The target was a DUF6389 family protein from Gammaproteobacteria: MNFEEELSSELVKHSESMASSLKALFANIPKNTREIHIEVFASQDGDGMFSVYVSLDGPDLHVLNKAIERYASLFEPKYVDSTITPYIPTVDPFDVDFEVNDVVVDSVANWINSIWERPKVLDSNIPVIVLGHDSFGTVTPLELG

Our starting design was a 63-residue minibinder: LRNGGKRLTFDHLEAVFEKAGMNPEARLAELLWYLKNEADDPYDEHIIELFIRYLRAAIRDAQ

In silico complex, binder last:
Amino acid sequence: MNFEEELSSELVKHSESMASSLKALFANIPKNTREIHIEVFASQDGDGMFSVYVSLDGPDLHVLNKAIERYASLFEPKYVDSTITPYIPTVDPFDVDFEVNDVVVDSVANWINSIWERPKVLDSNIPVIVLGHDSFGTVTPLELG
Amino acid sequence: LRNGGKRLTFDHLEAVFEKAGMNPEARLAELLWYLKNEADDPYDEHIIELFIRYLRAAIRDAQ
């Protein structure tokens, strides 16, 4: 199984956790929010590690983003005793011949899109956009429905 | 700008800059320097980039 296939398979196992994190976040979005960004931070090491954080655009950016601060980390794999939790696959960045960070961003964006159900409490006019940090990804910016 | 081994927050950054008496342009320069030279945690990068957006908006609005 190649890296892209392995990553997609592992992400699916975390779908319930991600849906729960999204639900908690969207229950706390301030009414004056103009745009919601879900940003995939692929590791600068190019090893397949990444994190997913949320920011809000709108008036009073400080106040707006402070309101969601405790919900803004949607997915954050970390090394715990030499294992990665939640688990995702990694690669040796010196031993690959493809753009690891583009694969990561695209796989995560497609995964989030596949589980996305627009919350009823969220105004349908507020864009929710998945982005790759540093412009990584070939399917991003990806506007969720 | 480090927070004693803890992750950065908006409140921490605001408190540090207020204590130092820094104007918005000086705060912006310090954060850009920190991103380039010191930042090593993606959450800290996220928080700093948000604070930079806030500062740029504040500087623009003061013109």
């Amino acid at each position: 199984m190649n890296f892209e296939e392995e990553l997609s398979s592992e992400l699916v196992k975390h779908s319930e956790s991600m849906a729960s994190s999204l639900k908690a976040l969207f229950a706390n979005i301030p009414k004056n929010t103009r745009e919601i960004h879900i940003e995939v931070f692929a590791s600068q090491d190019g090893d397949g590690m990444f994190s997913v954080y949320v920011s809000l655009d709108g008036p009073d950016l400080h106040v707006l983003n402070k309101a969601i601060e405790r919900y803004a980390s949607l997915f954050e794999p970390k090394y715990v005793d030499s294992t990665i939790t939640p688990y995702i696959p990694t690669v040796d960045p010196f031993d690959v011949d493809f753009e690891v960070n583009d694969v990561v961003v695209d796989s995560v964006a497609n995964w989030i899109n596949s589980i996305w159900e627009r919350p009823k409490v969220l105004d349908s006019n507020i864009p929710v956009i998945v982005l790759g940090h540093d412009s990584f990804g070939t399917v991003t910016p990806l506007e969720l429905g | 700008l480090r927070n004693g081994g803890k992750r950065l927050t908006f409140d921490h950054l605001e408190a540090v800059f207020e204590k130092a008496g820094m104007n918005p342009e000086a705060r912006l320069a310090e954060l850009l320097w920190y991103l380039k030279n010191e930042a090593d945690d993606p959450y800290d990068e996220h928080i700093i980039e948000l604070f930079i957006r806030y500062l740029r908006a504040a500087i623009r609005d003061a013109q």

Let's begin with the site. The target offered a strand surface carrying Phe41, Tyr53, Val54 and Ser55, a helical stretch running from Leu61 to Ala72, and loops bearing Glu76 and His133. The binder laid its third helix across the strands and onto the helical stretch, which its first helix also touched.

Every structure and binding effect you'll meet here is a computed estimate that would need confirming by experiment. Each step was made on the best design so far, the incumbent, and compared with it.

The first step was R7Q/E45R/E49W/L50F. Binder Arg7 had formed a salt bridge with target Glu76, binder Glu45 and Glu49 had hydrogen-bonded to target Gln44 and His133, respectively, and binder Leu50 had rested on target Ser55 and Asn65. The modelled interface deteriorated sharply. No reliable pose emerged, and the four replacements could not be judged separately.

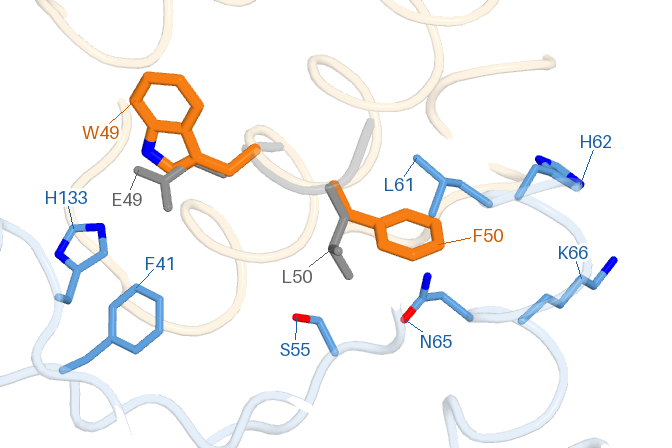
L50F and E49W are overlaid on the earlier pose near target Ser55, Asn65 and His133, with old side chains gray, new ones orange and target residues blue. Throughout, dashed lines are the polar contacts of just the one model drawn; the text counts only contacts that most of the models share.

Next came R7Y/T9Y/P42I/E49N. Besides Arg7 and Glu49, this changed binder Thr9, which had grazed target Glu69, and binder Pro42, which had leaned on target Phe41. The variant was predicted to bind far worse. Its placement was uncertain, leaving no new contacts to interpret.

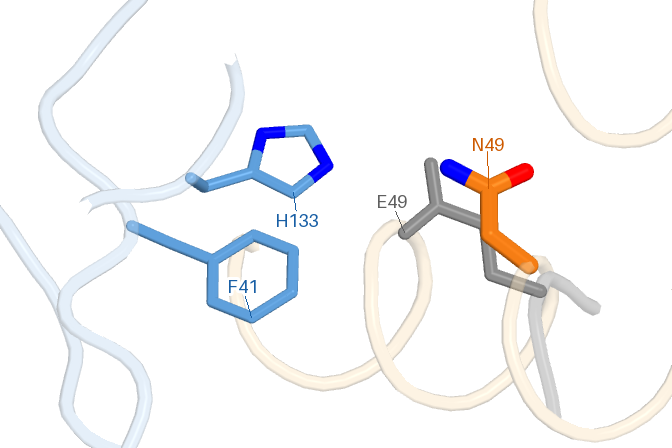
E49N is overlaid on the earlier pose beside target Phe41 and His133.

Then R7Q was made alone, replacing the loop arginine that paired with target Glu76 while lying near target Lys78. Predicted affinity decreased steeply, and the binder found no dependable position. The salt bridge was probably worth more than any repulsion from the lysine, and neutral glutamine could not supply it.

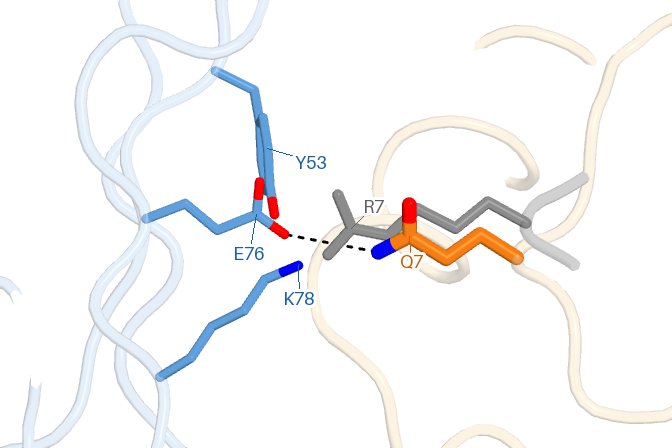
R7Q is shown with target Tyr53, Glu76 and Lys78.

R53M replaced an arginine in the binder's third helix, one that hydrogen-bonded to target Ser55 and formed a salt bridge with target Asp57. This was computed to be highly unfavorable, with no trustworthy pose. Methionine is long and flexible but uncharged, which suggests that the arginine's polar tip mattered.

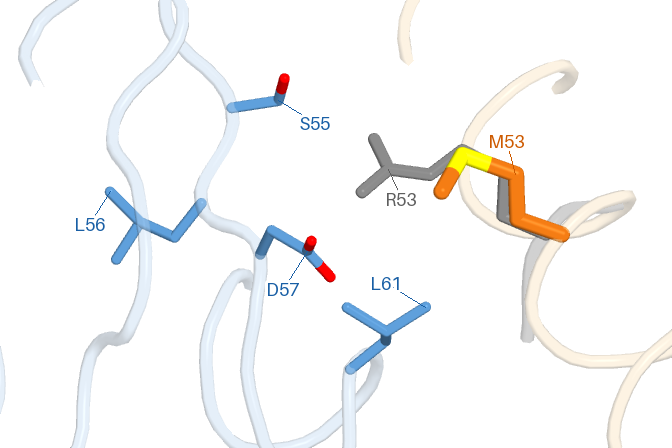
R53M appears among target Ser55, Leu56, Asp57 and Leu61.

One turn along that helix, A57Q replaced an alanine that had no persistent contact with the target. The modelled interface improved, and this variant became the incumbent. Binder Gln57 lay against target Leu61 and hydrogen-bonded to the backbone of target Gly58 and Leu61. Its longer, amide-tipped side chain apparently reached groups that a methyl could not.

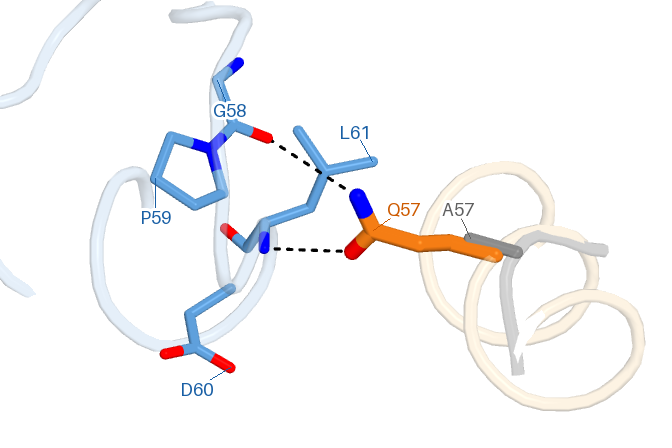
A57Q is shown beside target Gly58, Pro59, Asp60 and Leu61.

E49W was then made by itself. Binder Glu49 had touched and hydrogen-bonded to target His133, close to the like charge of target Glu39. Predicted affinity increased, and the replacement was kept. Trp49 still contacted the histidine, although binder Pro42 left target Phe41 and binder His46 lost its hydrogen bond to the backbone of target Val54. A broad ring and less charge repulsion may have outweighed those losses.

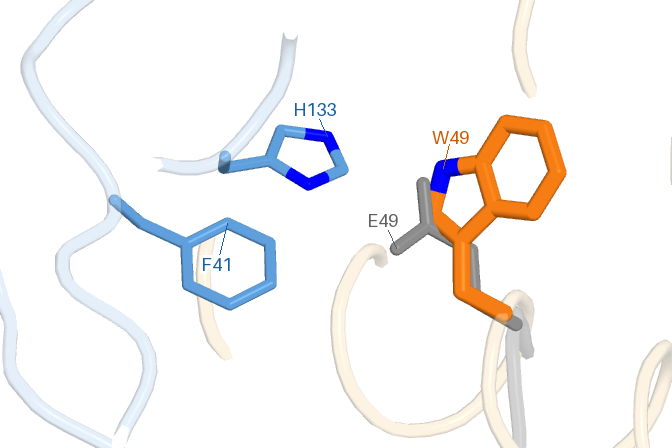
E49W is shown with target Phe41 and His133.

F10Y/L50V changed two binder helices: Phe10 in the first had rested on target His62, and Leu50 in the third on target Ser55 and Asn65. The pair was computed to be favorable and was carried forward. Tyr10 now lay along target Asn65, Lys66 and Glu69, with a backbone hydrogen bond to that glutamate, while Val50 kept only the asparagine contact. Binder His46 also settled against target Val54 and regained its hydrogen bond. Either the tyrosine's wider reach or closer seating allowed by valine could have helped.

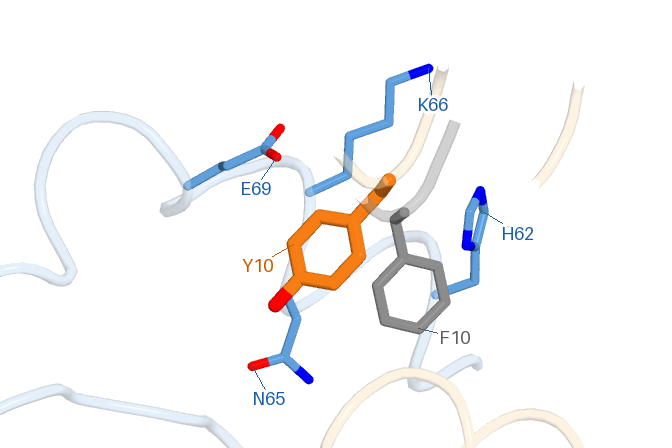
F10Y appears with target His62, Asn65, Lys66 and Glu69.

Now consider H46F/W49E. Binder His46 had sat on target Phe41, Tyr53, Val54 and Ser55, and binder Trp49 on target His133. The result was predicted to bind better and became the incumbent. Phe46 gave up the histidine's hydrogen bond but kept its packing partners and reached target Ala72, while the restored Glu49 again hydrogen-bonded to target His133. A larger nonpolar ring plausibly suited this aromatic patch, though the step did not separate the two replacements.

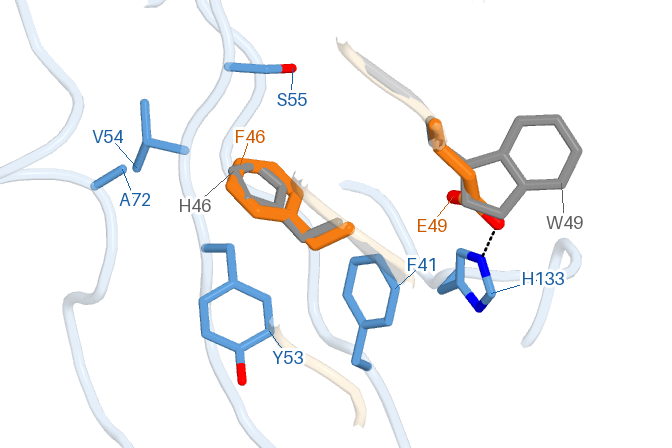
H46F and W49E are shown with target Phe41, Tyr53, Val54, Ala72 and His133.

Q57I replaced the binder glutamine that held the backbone of target Gly58 and Leu61. Predicted affinity decreased greatly, and no convincing pose remained. Isoleucine's side chain cannot make those hydrogen bonds. Since alanine had supported a pose without them, the branched bulk may also have fitted poorly.

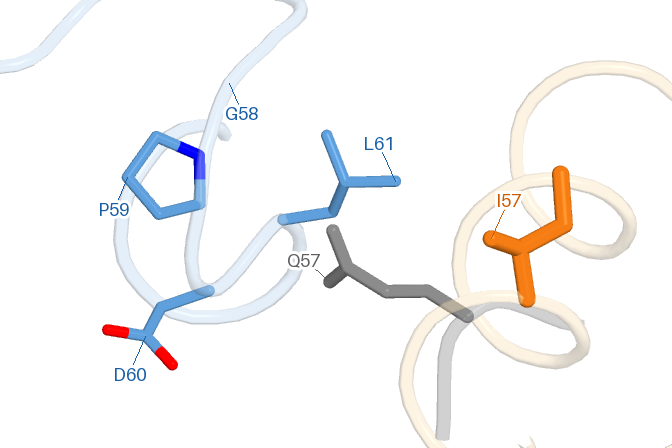
Q57I is overlaid on the earlier pose near target Gly58 and Leu61.

Y43A/Q57M changed the same glutamine along with binder Tyr43, which had met target Tyr53 through packing and a backbone hydrogen bond. The combination was computed to be strongly unfavorable. The binder could not be placed reliably, perhaps through loss of the ring, the amide or both.

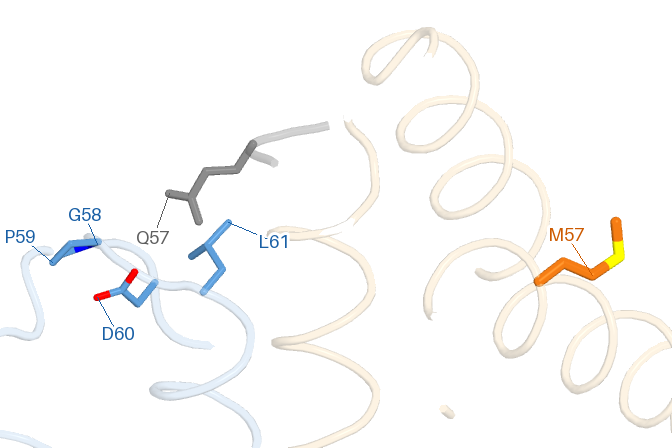
Q57M is overlaid on the earlier pose near target Gly58 and Leu61.

With F46M we returned to the binder ring seated on the target's strands and Ala72. The modelled interface deteriorated severely. Met46 retained only target Phe41 and Tyr53, and binder Tyr43 lost its backbone hydrogen bond. New contacts elsewhere, including one from binder Arg7 to target Tyr53, did not compensate. A flexible chain probably covered this surface less well than a flat ring.

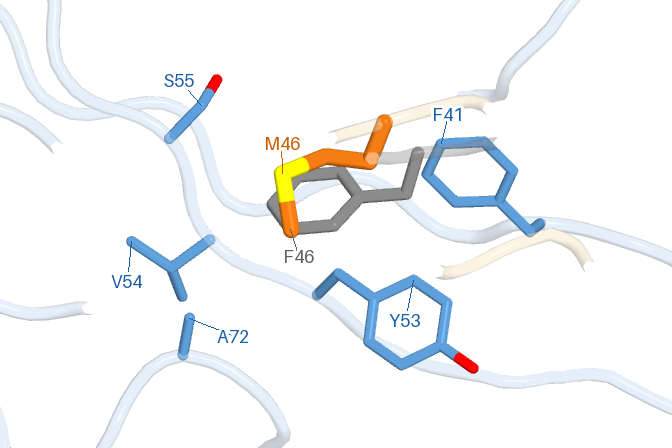
F46M is shown with target Phe41, Tyr53, Val54, Ser55 and Ala72.

F46Y added a hydroxyl to that same ring on the strands. Predicted affinity was essentially unchanged, so the incumbent kept Phe46. Tyr46 hydrogen-bonded to the backbone of target Val54 but left target Ser55, and binder Arg53 lost a hydrogen bond to the backbone of target Leu56. With the ring preserved, gains and losses seem to have cancelled.

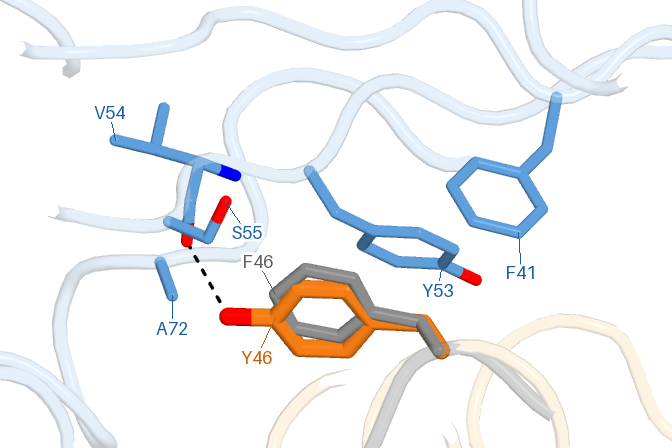
F46Y is shown with target Phe41, Tyr53, Val54, Ser55 and Ala72.

E14D/E30F/F51Y/A58L involved binder Phe51, which had only brushed target His62, and three residues without lasting target contacts. The modelled interface improved, and all four replacements entered the incumbent. Binder Asp14 touched and hydrogen-bonded to target His62 and formed a salt bridge with target Lys66. Binder Tyr51 and Tyr10 also closed on that histidine, while binder Phe46 left target Ala72. Enclosing the histidine is a plausible explanation, but no replacement was isolated, and binder Phe30 and Leu58 made no steady target contacts that would reveal a role.

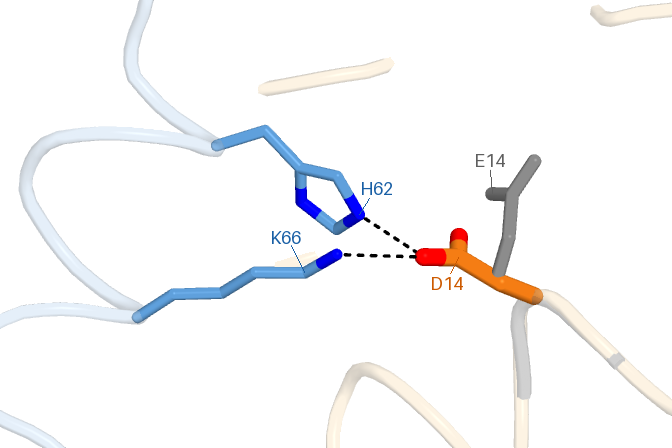
E14D appears beside target His62 and Lys66.

Y43T/F46Y/R53A/Y54L ran along the binder's third helix. Tyr43 and Phe46 had covered the target's strands, Arg53 had hydrogen-bonded to target Ser55, and Tyr54 had rested on target His62. This variant was predicted to bind much worse and had no reliable pose. Because F46Y alone had been neutral in an earlier incumbent, suspicion fell mainly on the other three.

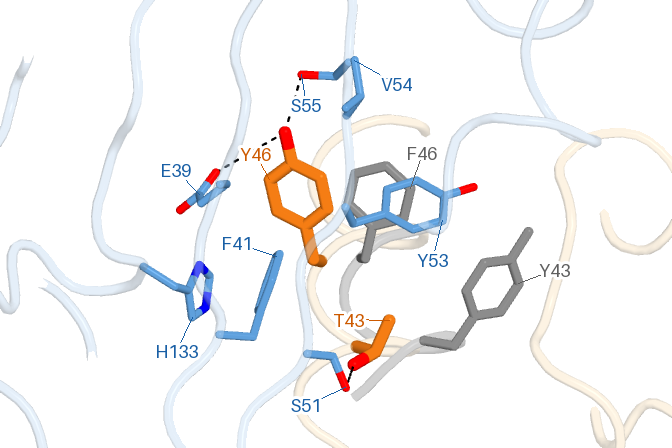
F46Y and Y43T are shown with target Phe41, Ser51, Tyr53 and Val54.

Y43F/F46M/Y54N/Q57I changed the same three binder aromatics, plus the glutamine bonded to target Gly58 and Leu61. There was a large decrease in predicted affinity. Binder Asn54 contacted target Leu61 and hydrogen-bonded to target His62, but Phe43 lacked the backbone hydrogen bond, Met46 covered less of the strands, and Ile57 scarcely reached the target leucine. F46M and Q57I had each been damaging alone, so both probably contributed.

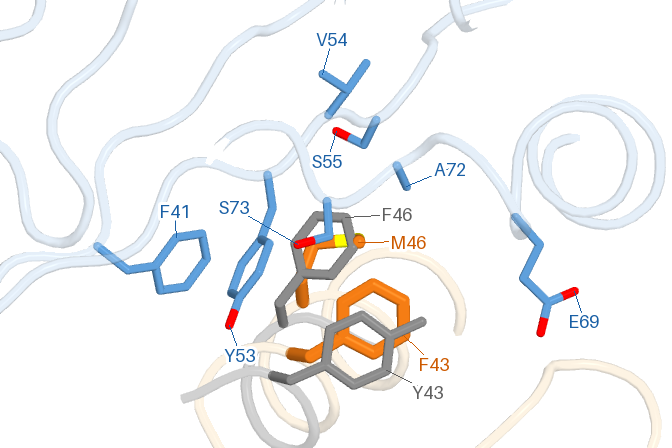
F46M and Y43F appear with target Phe41, Tyr53, Val54 and Ser55.

Y10D/F46L replaced binder Tyr10, which spanned target His62, Asn65, Lys66 and Glu69, and binder Phe46 on the strands. The pair was computed to be very unfavorable, leaving the pose unresolved. Two rings were gone, and the aspartate may also have been repelled by target Glu69, but we cannot apportion the effect.

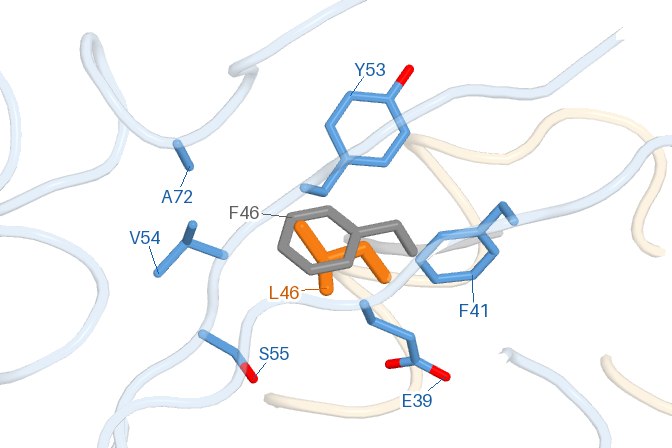
F46L is shown with target Phe41, Tyr53, Val54 and Ser55.

In D11F/Q57I, the old binder Asp11 had formed a salt bridge with target Lys66, and binder Gln57 had held the backbone of target Gly58 and Leu61. The modelled interface deteriorated greatly. Phe11 found no stable partner, and Ile57 merely grazed target Leu61. Lost polar contacts were the likely cause, although Q57I alone might have been enough.

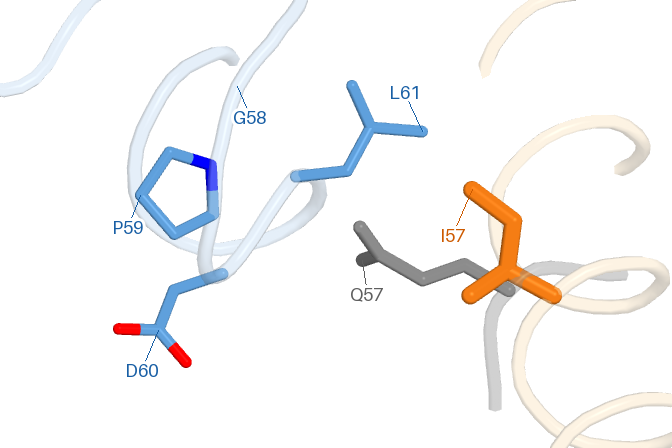
Q57I appears beside target Gly58, Pro59, Asp60 and Leu61.

The best design overall therefore carried F10Y/E14D/E30F/H46F/L50V/F51Y/A57Q/A58L. It had a confidently modelled interface and was predicted to bind far better than the start.

Its sequence was: LRNGGKRLTYDHLDAVFEKAGMNPEARLAFLLWYLKNEADDPYDEFIIEVYIRYLRQLIRDAQ

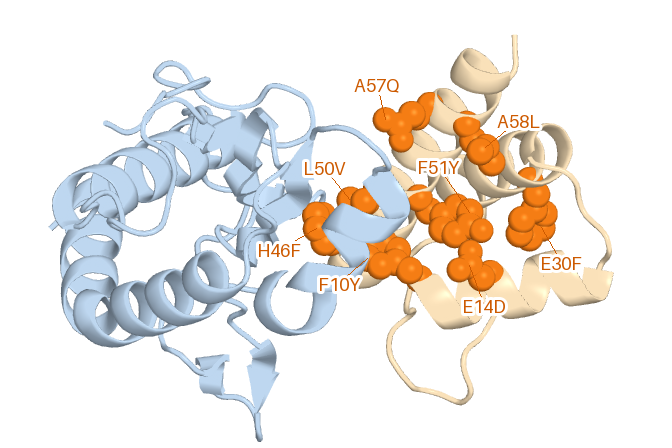
The whole final complex shows the target in pale blue and the binder in pale orange, with side chains that differ from the start as orange spheres.

So what did this target want from a binder? Where single replacements gave evidence, the predictions favored an aromatic ring at binder position 46, phenylalanine or tyrosine, over target Phe41, Tyr53 and Val54. They favored glutamine at 57, reaching the backbone of target Gly58 and Leu61, and arginines at 7 and 53, facing target Glu76 and Ser55. Binder position 49 accommodated either tryptophan or glutamate against target His133.

On evidence from combined replacements, the predictions also favored surrounding target His62 with binder Tyr10, Asp14, Tyr51 and Tyr54, and pairing target Lys66 with binder Asp11 and Asp14. Binder Tyr43 on target Tyr53 and binder Val50 on target Asn65 belonged to the same preferred arrangement.

The replacements to avoid, by these predictions, were methionine at 46 or 53, isoleucine at 57 and glutamine at 7. Added hydrophobicity was no general remedy: the favored designs put flat rings on the target's strands and around its His62, and kept polar side chains where they could reach its backbone or an opposite charge.